How does a small helical protein grip a surface that is oily in one place and charged in the next? The target here, a PilZ domain-containing protein from Nitrospirota, poses that problem with a mix of hydrophobic side chains, acids, bases and polar loops. Our 80-residue minibinder must cover the oily parts without stranding polar groups away from water.

Target sequence: MKYPVSSSLRHKGKVLELDAAREVVTLMGINGEPIGSLSWDFVIDQILAYRKPPVQKEVRSEPRISLAFKVRYNTPEGQRFESRAGGIGGGGLFIESQAPLPVGTKLAMEFSLPEQPSEWLPAKGVVAWVCPKADQYTFSPGMGVRFSDINPDTRDRILKLVKMVQGTGRAA

Starting binder: SKVSRMKLKTLAEIEAMTPDELAEELREVQRNVLIRRALKEAGDPEFDPKAFKEYRKNRMDLLIEYSAKTGFLEYLMARM

The two are predicted to dock like this:
Amino acid sequence: MKYPVSSSLRHKGKVLELDAAREVVTLMGINGEPIGSLSWDFVIDQILAYRKPPVQKEVRSEPRISLAFKVRYNTPEGQRFESRAGGIGGGGLFIESQAPLPVGTKLAMEFSLPEQPSEWLPAKGVVAWVCPKADQYTFSPGMGVRFSDINPDTRDRILKLVKMVQGTGRAA
Amino acid sequence: SKVSRMKLKTLAEIEAMTPDELAEELREVQRNVLIRRALKEAGDPEFDPKAFKEYRKNRMDLLIEYSAKTGFLEYLMARM
């Protein structure tokens, strides 16, 4: 499987080749020469490491849904922002930002759920990964945030909403 | 088979998922791949080559979509 590099100025116009049998991704030069390779295990470990906060006692990963909603958050410097967020689940959310915060940044947040949009629900989280630029393959620059402190009732409401949205598209 | 089997997402479902949803699905599929790889390496009779192939294919589809939506593969490669 091959597709063009579009989000890196250094490598724009080159090709990423995914090899299913060897489970690697290779950056291919303009002349088809291999420049470098990463295993899928390593890439997946990086994805999950950037998204996962320090170890919590969670039994399993929780599903998320594609919803657009509002989030308010405070930076460690005390600045307050209101932004669009999406991809909410029991474990976290993605905050759209033209200036995403560094991985590891602690946030105090409030967000609203579509079932009661006038209610603002508090949570704390940690920036787990950053998408510094939008491109033709991403939605927006921003940051993935893992909940580090969220009311269990709020988490249950999120999970119920996720199941309801997914259930309308699937049996059971 | 005695090993639990998760329900895998279709390509259409994968294409509709957000980056956060894709990452969470990748977590579960990767766990299943690693379990089955361990069975294969141990020569365990519970190893099912067909299921292993299906999980690996699903993982690849998820990874492609995650990168398409986030640029994450390009981001990692730019650091090389």

All structures and outcomes here are computed predictions, untested by experiment. Each round makes script-chosen changes to the best design so far and is compared with it.

Problem: Binder L26, in helix 2, rests on target I44, while A68, in helix 3, has no lasting contact. Briefly, what do L26Q and A68S do to binding?

Solution: They are predicted to impair it, and both are dropped. The variant has no reliable pose, so its contacts are unknown. Putting a polar amide against isoleucine is a plausible cost.

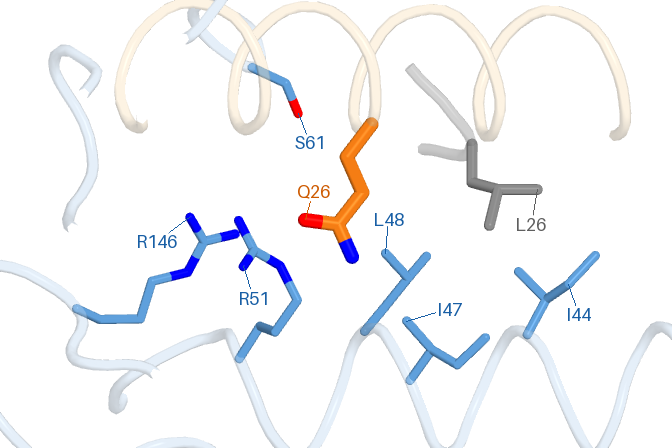
L26Q overlaid on the earlier pose near target I44, I47, L48 and R51, with the old side chain gray, the new one orange and target residues blue. Here and below, any dashes link polar atoms that lie close in one sampled model; the discussion ignores those that don't recur across predictions.

Problem: Binder D20 forms a salt bridge with target R51, and loop residue G71 has no regular partner. What's the verdict on D20L with G71M?

Solution: Indifferent: predicted binding hardly moves, and neither is kept. In a shifted pose, L20 lies against target R51 and M71 grazes target S6 and S7. Packing may make up for the lost charge pair.

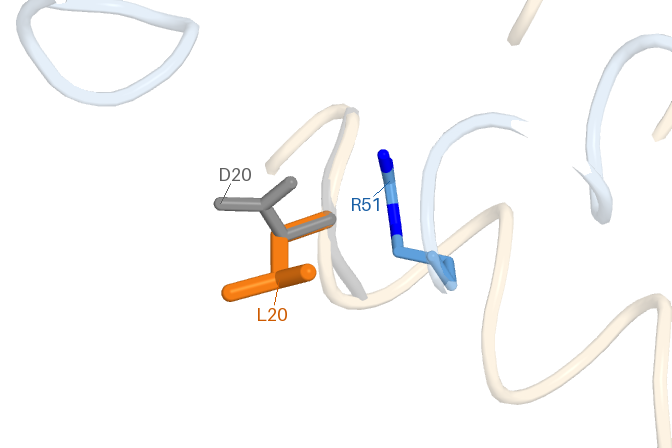
D20L beside target R51.

Problem: Binder E21 makes no stable contact, while M77, in helix 4, sits on target L16, V25, T26, L27 and L38. True or false: the E21M, M77F variant binds less tightly?

Solution: False; it is predicted to bind more tightly, and both changes stay. The pose shifts, and F77 keeps methionine's partners while adding target S37 and a backbone hydrogen bond to target H11. A flat aromatic ring probably fills this hydrophobic patch better, though M21, still without a partner, could contribute indirectly.

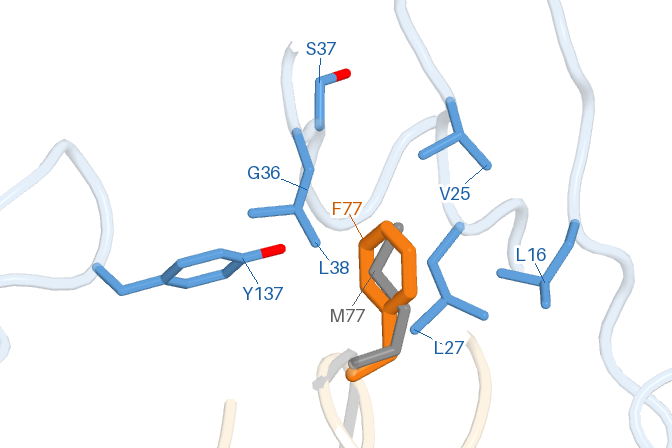
M77F among target L16, V25, L27, S37 and L38.

Problem: Binder N58 has no steady partner, and A78 hydrogen-bonds through its backbone to target R10. How do N58Y and A78D affect binding?

Solution: They improve it in the model, and both carry forward. D78 keeps the backbone bond and adds a hydrogen bond to target S8, whose backbone now also bonds to binder E74. Aspartate seems suited to this polar loop, but Y58, though it finds no partner, may share the credit.

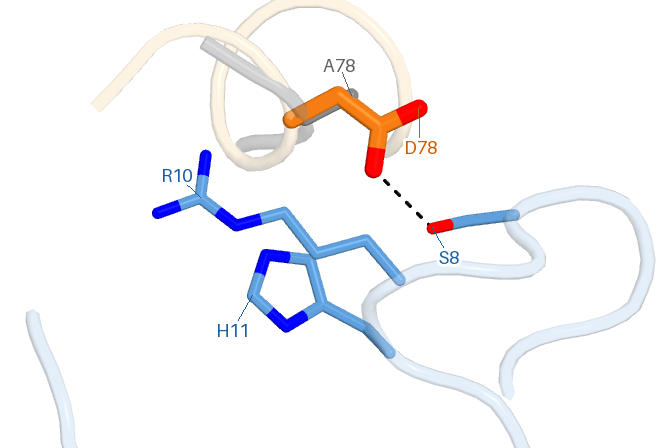
A78D near target S8, R10 and H11.

Problem: Binder L73 contacts target V25 and V43. The terminal M80 lies on target L38 and makes a backbone hydrogen bond to target R10. What's the verdict on L73Y with M80S?

Solution: Unfavorable: predicted binding is weaker, so both go. Y73 also reaches target L16 and L18, but S80 leaves L38 and only brushes R10. Losing methionine's packing, or placing a hydroxyl among oily residues, may outweigh the extra reach.

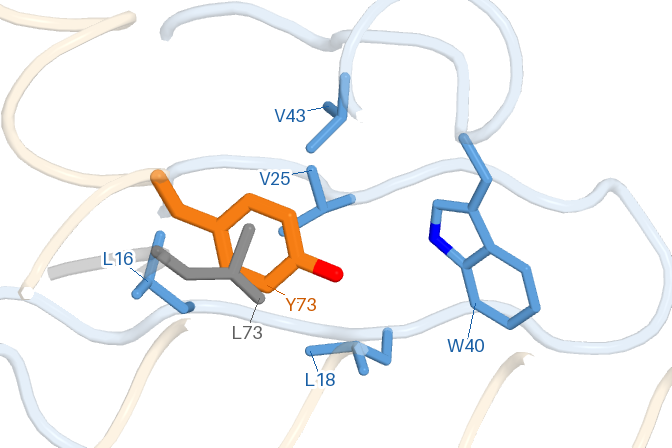
L73Y among target L16, L18, V25 and V43.

Problem: Binder Q30 hydrogen-bonds to target D41 and touches I44. Binder E74 touches target V5 and hydrogen-bonds along the S6 to S8 loop. True or false: Q30W with E74T loosens binding?

Solution: True, and the predicted loss is large; neither stays. The pose shifts, with W30 retaining the D41 bond and spreading onto target D45 and L48. T74 touches target V5 and S8 but makes no hydrogen bonds, suggesting that threonine cannot replace glutamate's long reach and carboxylate.

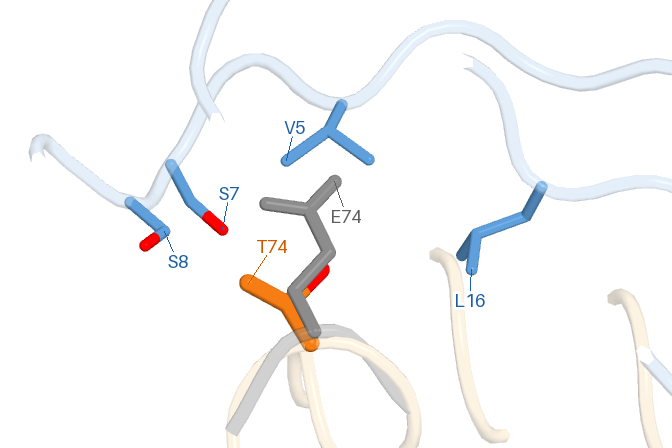
E74T near target V5, S7 and S8.

Problem: Binder L34 skims target D41, while F72 lies across target Q46, I47 and Y50. Briefly, what happens with L34F and F72A?

Solution: Modelled binding suffers, and the pair is discarded. F34 finds no lasting contact, and A72 retains only I47. A methyl group probably leaves bare much of the target helix that the ring covered.

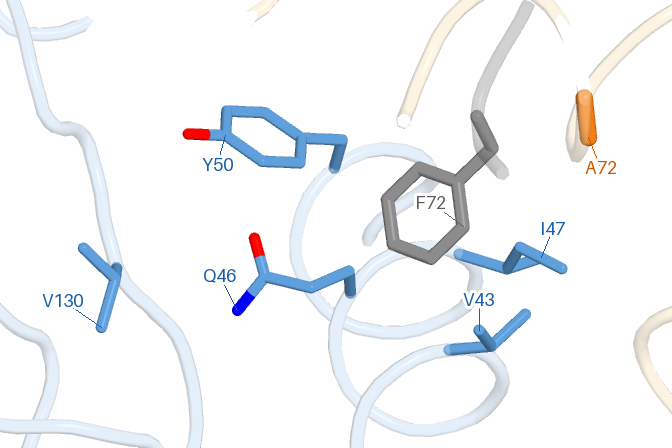
F72A beside target Q46, I47 and Y50.

Problem: Binder S67, in helix 3, has no consistent contact. What's the verdict on S67D?

Solution: No real change is predicted, so serine stays. D67 gains a hydrogen bond to target Y3, while binder R56 loses its salt bridge to target E23. The two may cancel, and an exposed hydrogen bond often adds little because water already supplies one.

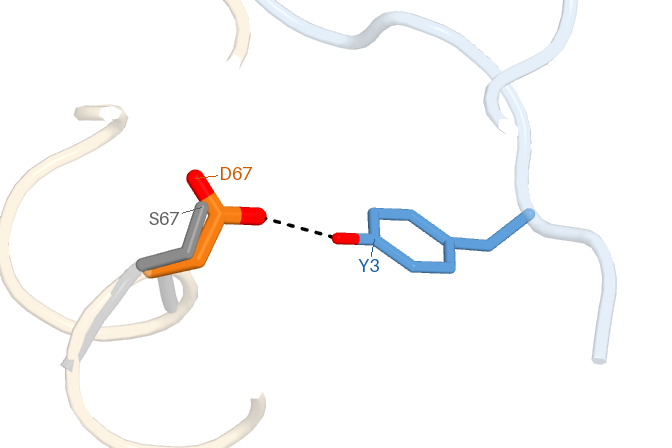
S67D beside target Y3.

Problem: Binder M60, in helix 3, rests against target A20 and W40. True or false: M60R binds less tightly?

Solution: False; computed binding is stronger, and the change is kept. R60 packs against target M1 and W40, although binder R56 loses its salt bridge to target E23. Arginine can lie favorably against a tryptophan ring while keeping its charge near water, which may explain the gain.

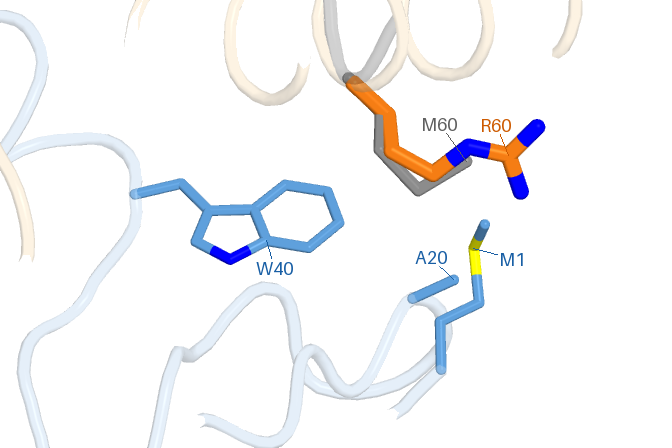
M60R near target M1, A20 and W40.

Problem: Binder I64, a turn further along, touches target M1, Y3 and L18. What does I64K do to binding?

Solution: It weakens predicted binding and is dropped. K64 holds M1 and Y3 but loses L18. Although binder R60 picks up that contact, this spot seems to prefer a branched hydrophobe to a flexible, charged chain.

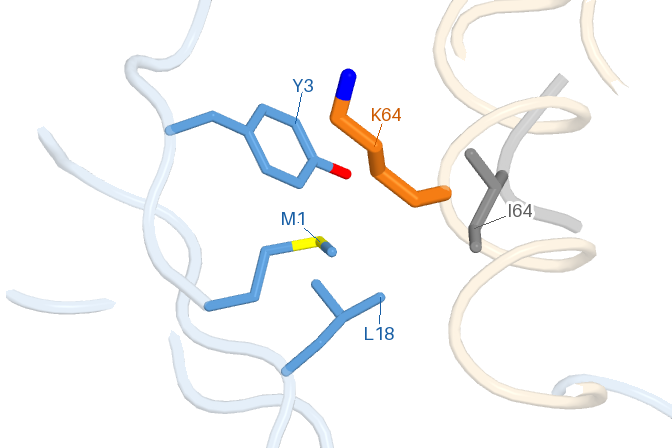
I64K near target M1, Y3 and L18.

Problem: Binder M21 has no stable partner, while F77 covers target L16, V25 to L27 and G36 to L38. What's the verdict on M21E with F77K?

Solution: Strongly unfavorable in the prediction; both are discarded. The pose moves, and K77 keeps L16 but abandons the rest of the patch for target V5, S7, S8 and H11. E21 merely restores the starting residue and has no steady contact, so the likelier cause is lysine's poor match to an oily surface.

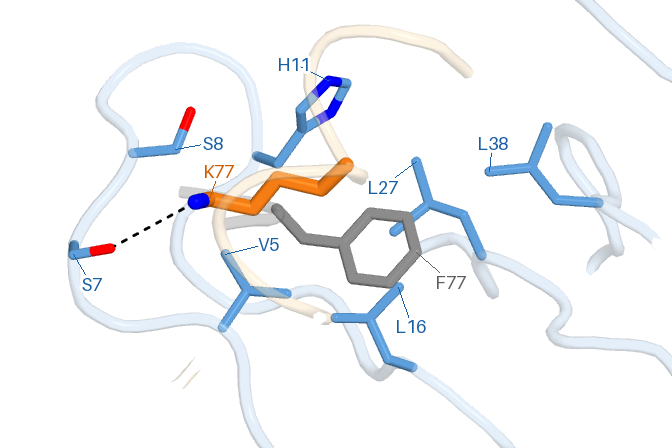
F77K with target V5, S7, S8, H11, L16, L27 and L38.

Problem: Binder Q30 bonds to target D41 and touches I44. Binder R59 also touches I44 and forms salt bridges with target E23 and D41. True or false: Q30N with R59I weakens binding?

Solution: True, according to the model, so the pair is set aside. N30 keeps only I44, and I59 settles on target W40. Neither now engages the acids, and hydrophobic packing apparently cannot replace those polar links.

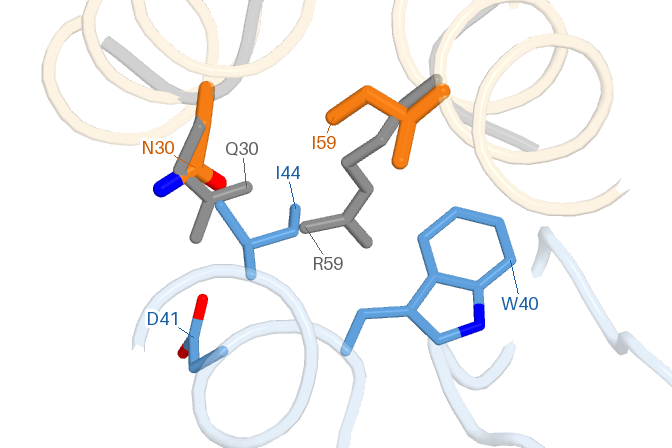
R59I and Q30N near target W40, D41 and I44.

Problem: Binder K9, in a loop, and E15, in helix 1, make no sustained contact; Q30 still meets target D41 and I44. Briefly, how do K9Y, E15A and Q30N affect binding?

Solution: They improve predicted binding, and all are kept. Y9 and A15 find no partners, and N30 again gives up D41. Binder R56 regains its salt bridge to target E23 and bonds to the backbone of target A21. The changed residues' own contacts don't explain the gain, but tolerance of N30 here points to R59I as the previous round's likelier liability.

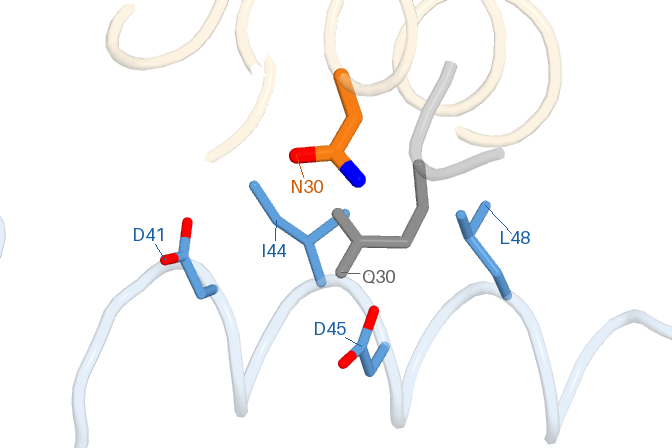
Q30N near target D41, I44, D45 and L48.

Problem: Binder L26 sits on target I44 and I47, and L76 on target L38, V43 and Q46. What's the verdict on L26R with L76M?

Solution: Predicted binding is much weaker, and neither stays. M76 keeps its partners and adds target F42, but R26 loses I44, and binder D20, A23 and Y66 all release target R51. Repulsion between the arginines may contribute, and both polar replacements at 26 are consistent with a preference for hydrophobic packing.

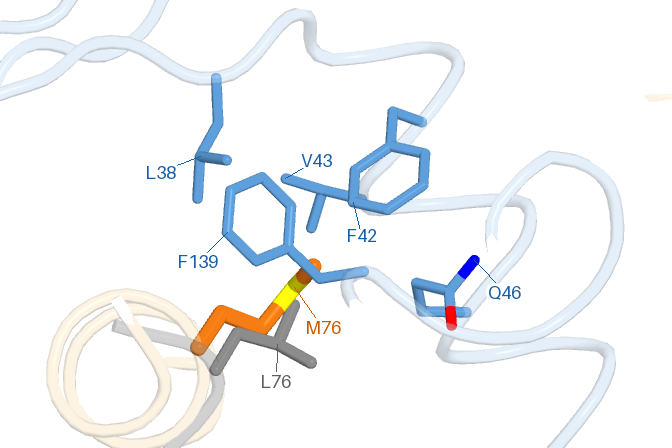
L76M among target L38, F42, V43 and Q46.

Problem: Binder L34 lightly touches target D41, while L73 nestles against target L16, V25 and V43. True or false: L34V with L73G binds less tightly?

Solution: True, by a wide predicted margin, so both are dropped. Neither new residue holds a contact. Glycine probably leaves a cavity in the hydrophobic center and may also destabilize helix 4.

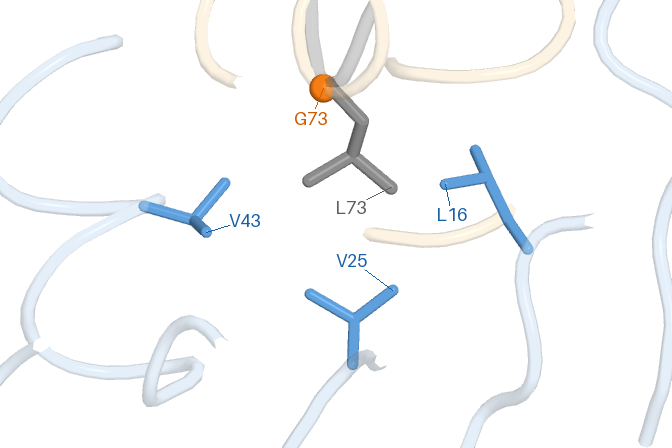
L73G near target L16, V25 and V43.

Problem: Binder L73 occupies that same hollow, and D78 hydrogen-bonds to target S8 and R10. What do L73K and D78Q do to binding?

Solution: They sharply impair it in the model and are not kept. K73 only grazes target P4 and L16, while Q78 loses its bonds and just brushes target Y137. Lysine likely suits the oily hollow poorly, and the lost grip on the loop may compound the cost.

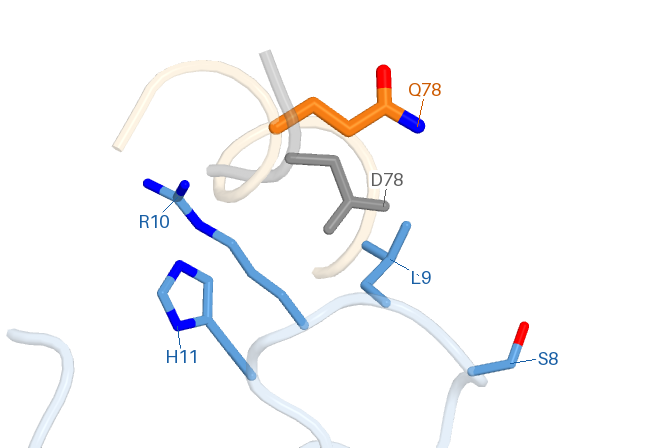
D78Q near target S8, R10 and H11.

Problem: Binder F77 spans the hydrophobic strands and bonds through its backbone to target H11, while D78 holds target S8 and R10. What's the verdict on F77W with D78I?

Solution: Very unfavorable for predicted binding; both go. W77 keeps much of the patch but loses target V25, T26 and H11. I78 touches S8 without hydrogen bonding. Tryptophan may be too bulky to seat properly, and isoleucine has no polar side chain to offer the loop.

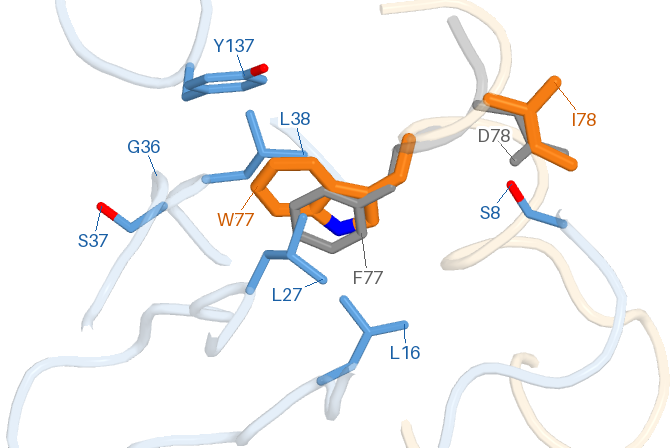
F77W and D78I near target S8, L16, L27 and L38.

Problem: Binder R59 pairs with target E23 and D41, L73 meets target L16, V25 and V43, and E74 bonds along target S6 to S8. True or false: R59L, L73K and E74T together weaken binding?

Solution: True, with a large predicted loss, and none is kept. L59 packs on target W40 and I44 without salt bridges, and T74 bonds only to target S7. K73 retains leucine's partners this time, but probably pays for burying a charge. Each change could contribute.

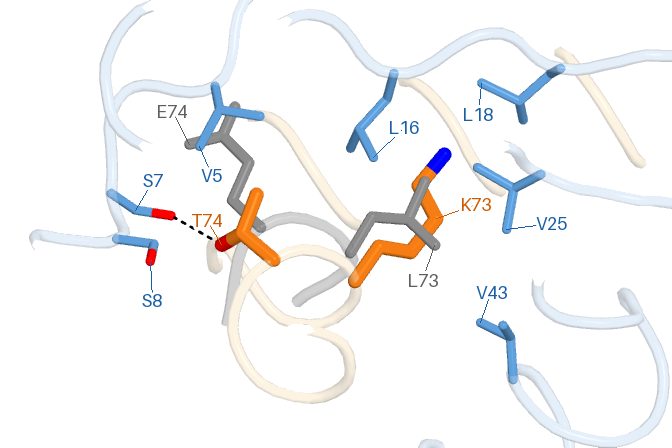
E74T and L73K near target V5, S7, S8, L16, V25 and V43.

The best design overall is the one from round 13, carrying K9Y, E15A, E21M, Q30N, N58Y, M60R, M77F and A78D. It is predicted to bind far better than the start, with a confidently modelled interface.

Final binder: SKVSRMKLYTLAEIAAMTPDMLAEELREVNRNVLIRRALKEAGDPEFDPKAFKEYRKYRRDLLIEYSAKTGFLEYLFDRM

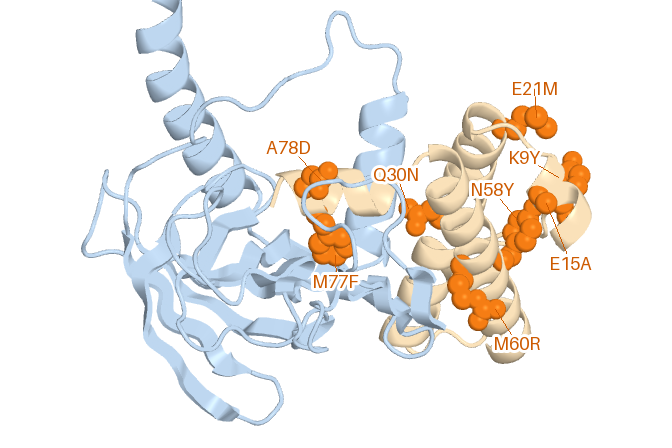
The final complex, with the target pale blue, the binder pale orange and side chains that differ from the start as orange spheres.

So what does this target want? Most changes came in groups, so individual preferences are largely inferred. The predictions favor a hydrophobic core on binder helix 4: F77 over target L16, V25, L27 and L38, L73 against target V25 and V43, and F72 along target I47 and Y50. Binder L26, I64, L76 and M80 extend that oily surface.

Around it, they favor matched polar groups: binder E74 and D78 to hydrogen-bond with the target's serine-rich loop, R59 to pair with target E23 and D41, and R60 against target W40. Binder positions 20 and 67 look more forgiving.

The models argue against charges at binder positions 26, 64, 73 and 77, shrinking 72 or 73, and trading away the charged side chains at 59, 74 and 78. Bulk alone is no remedy, since variants with Y73 or W77 are also predicted to bind more weakly.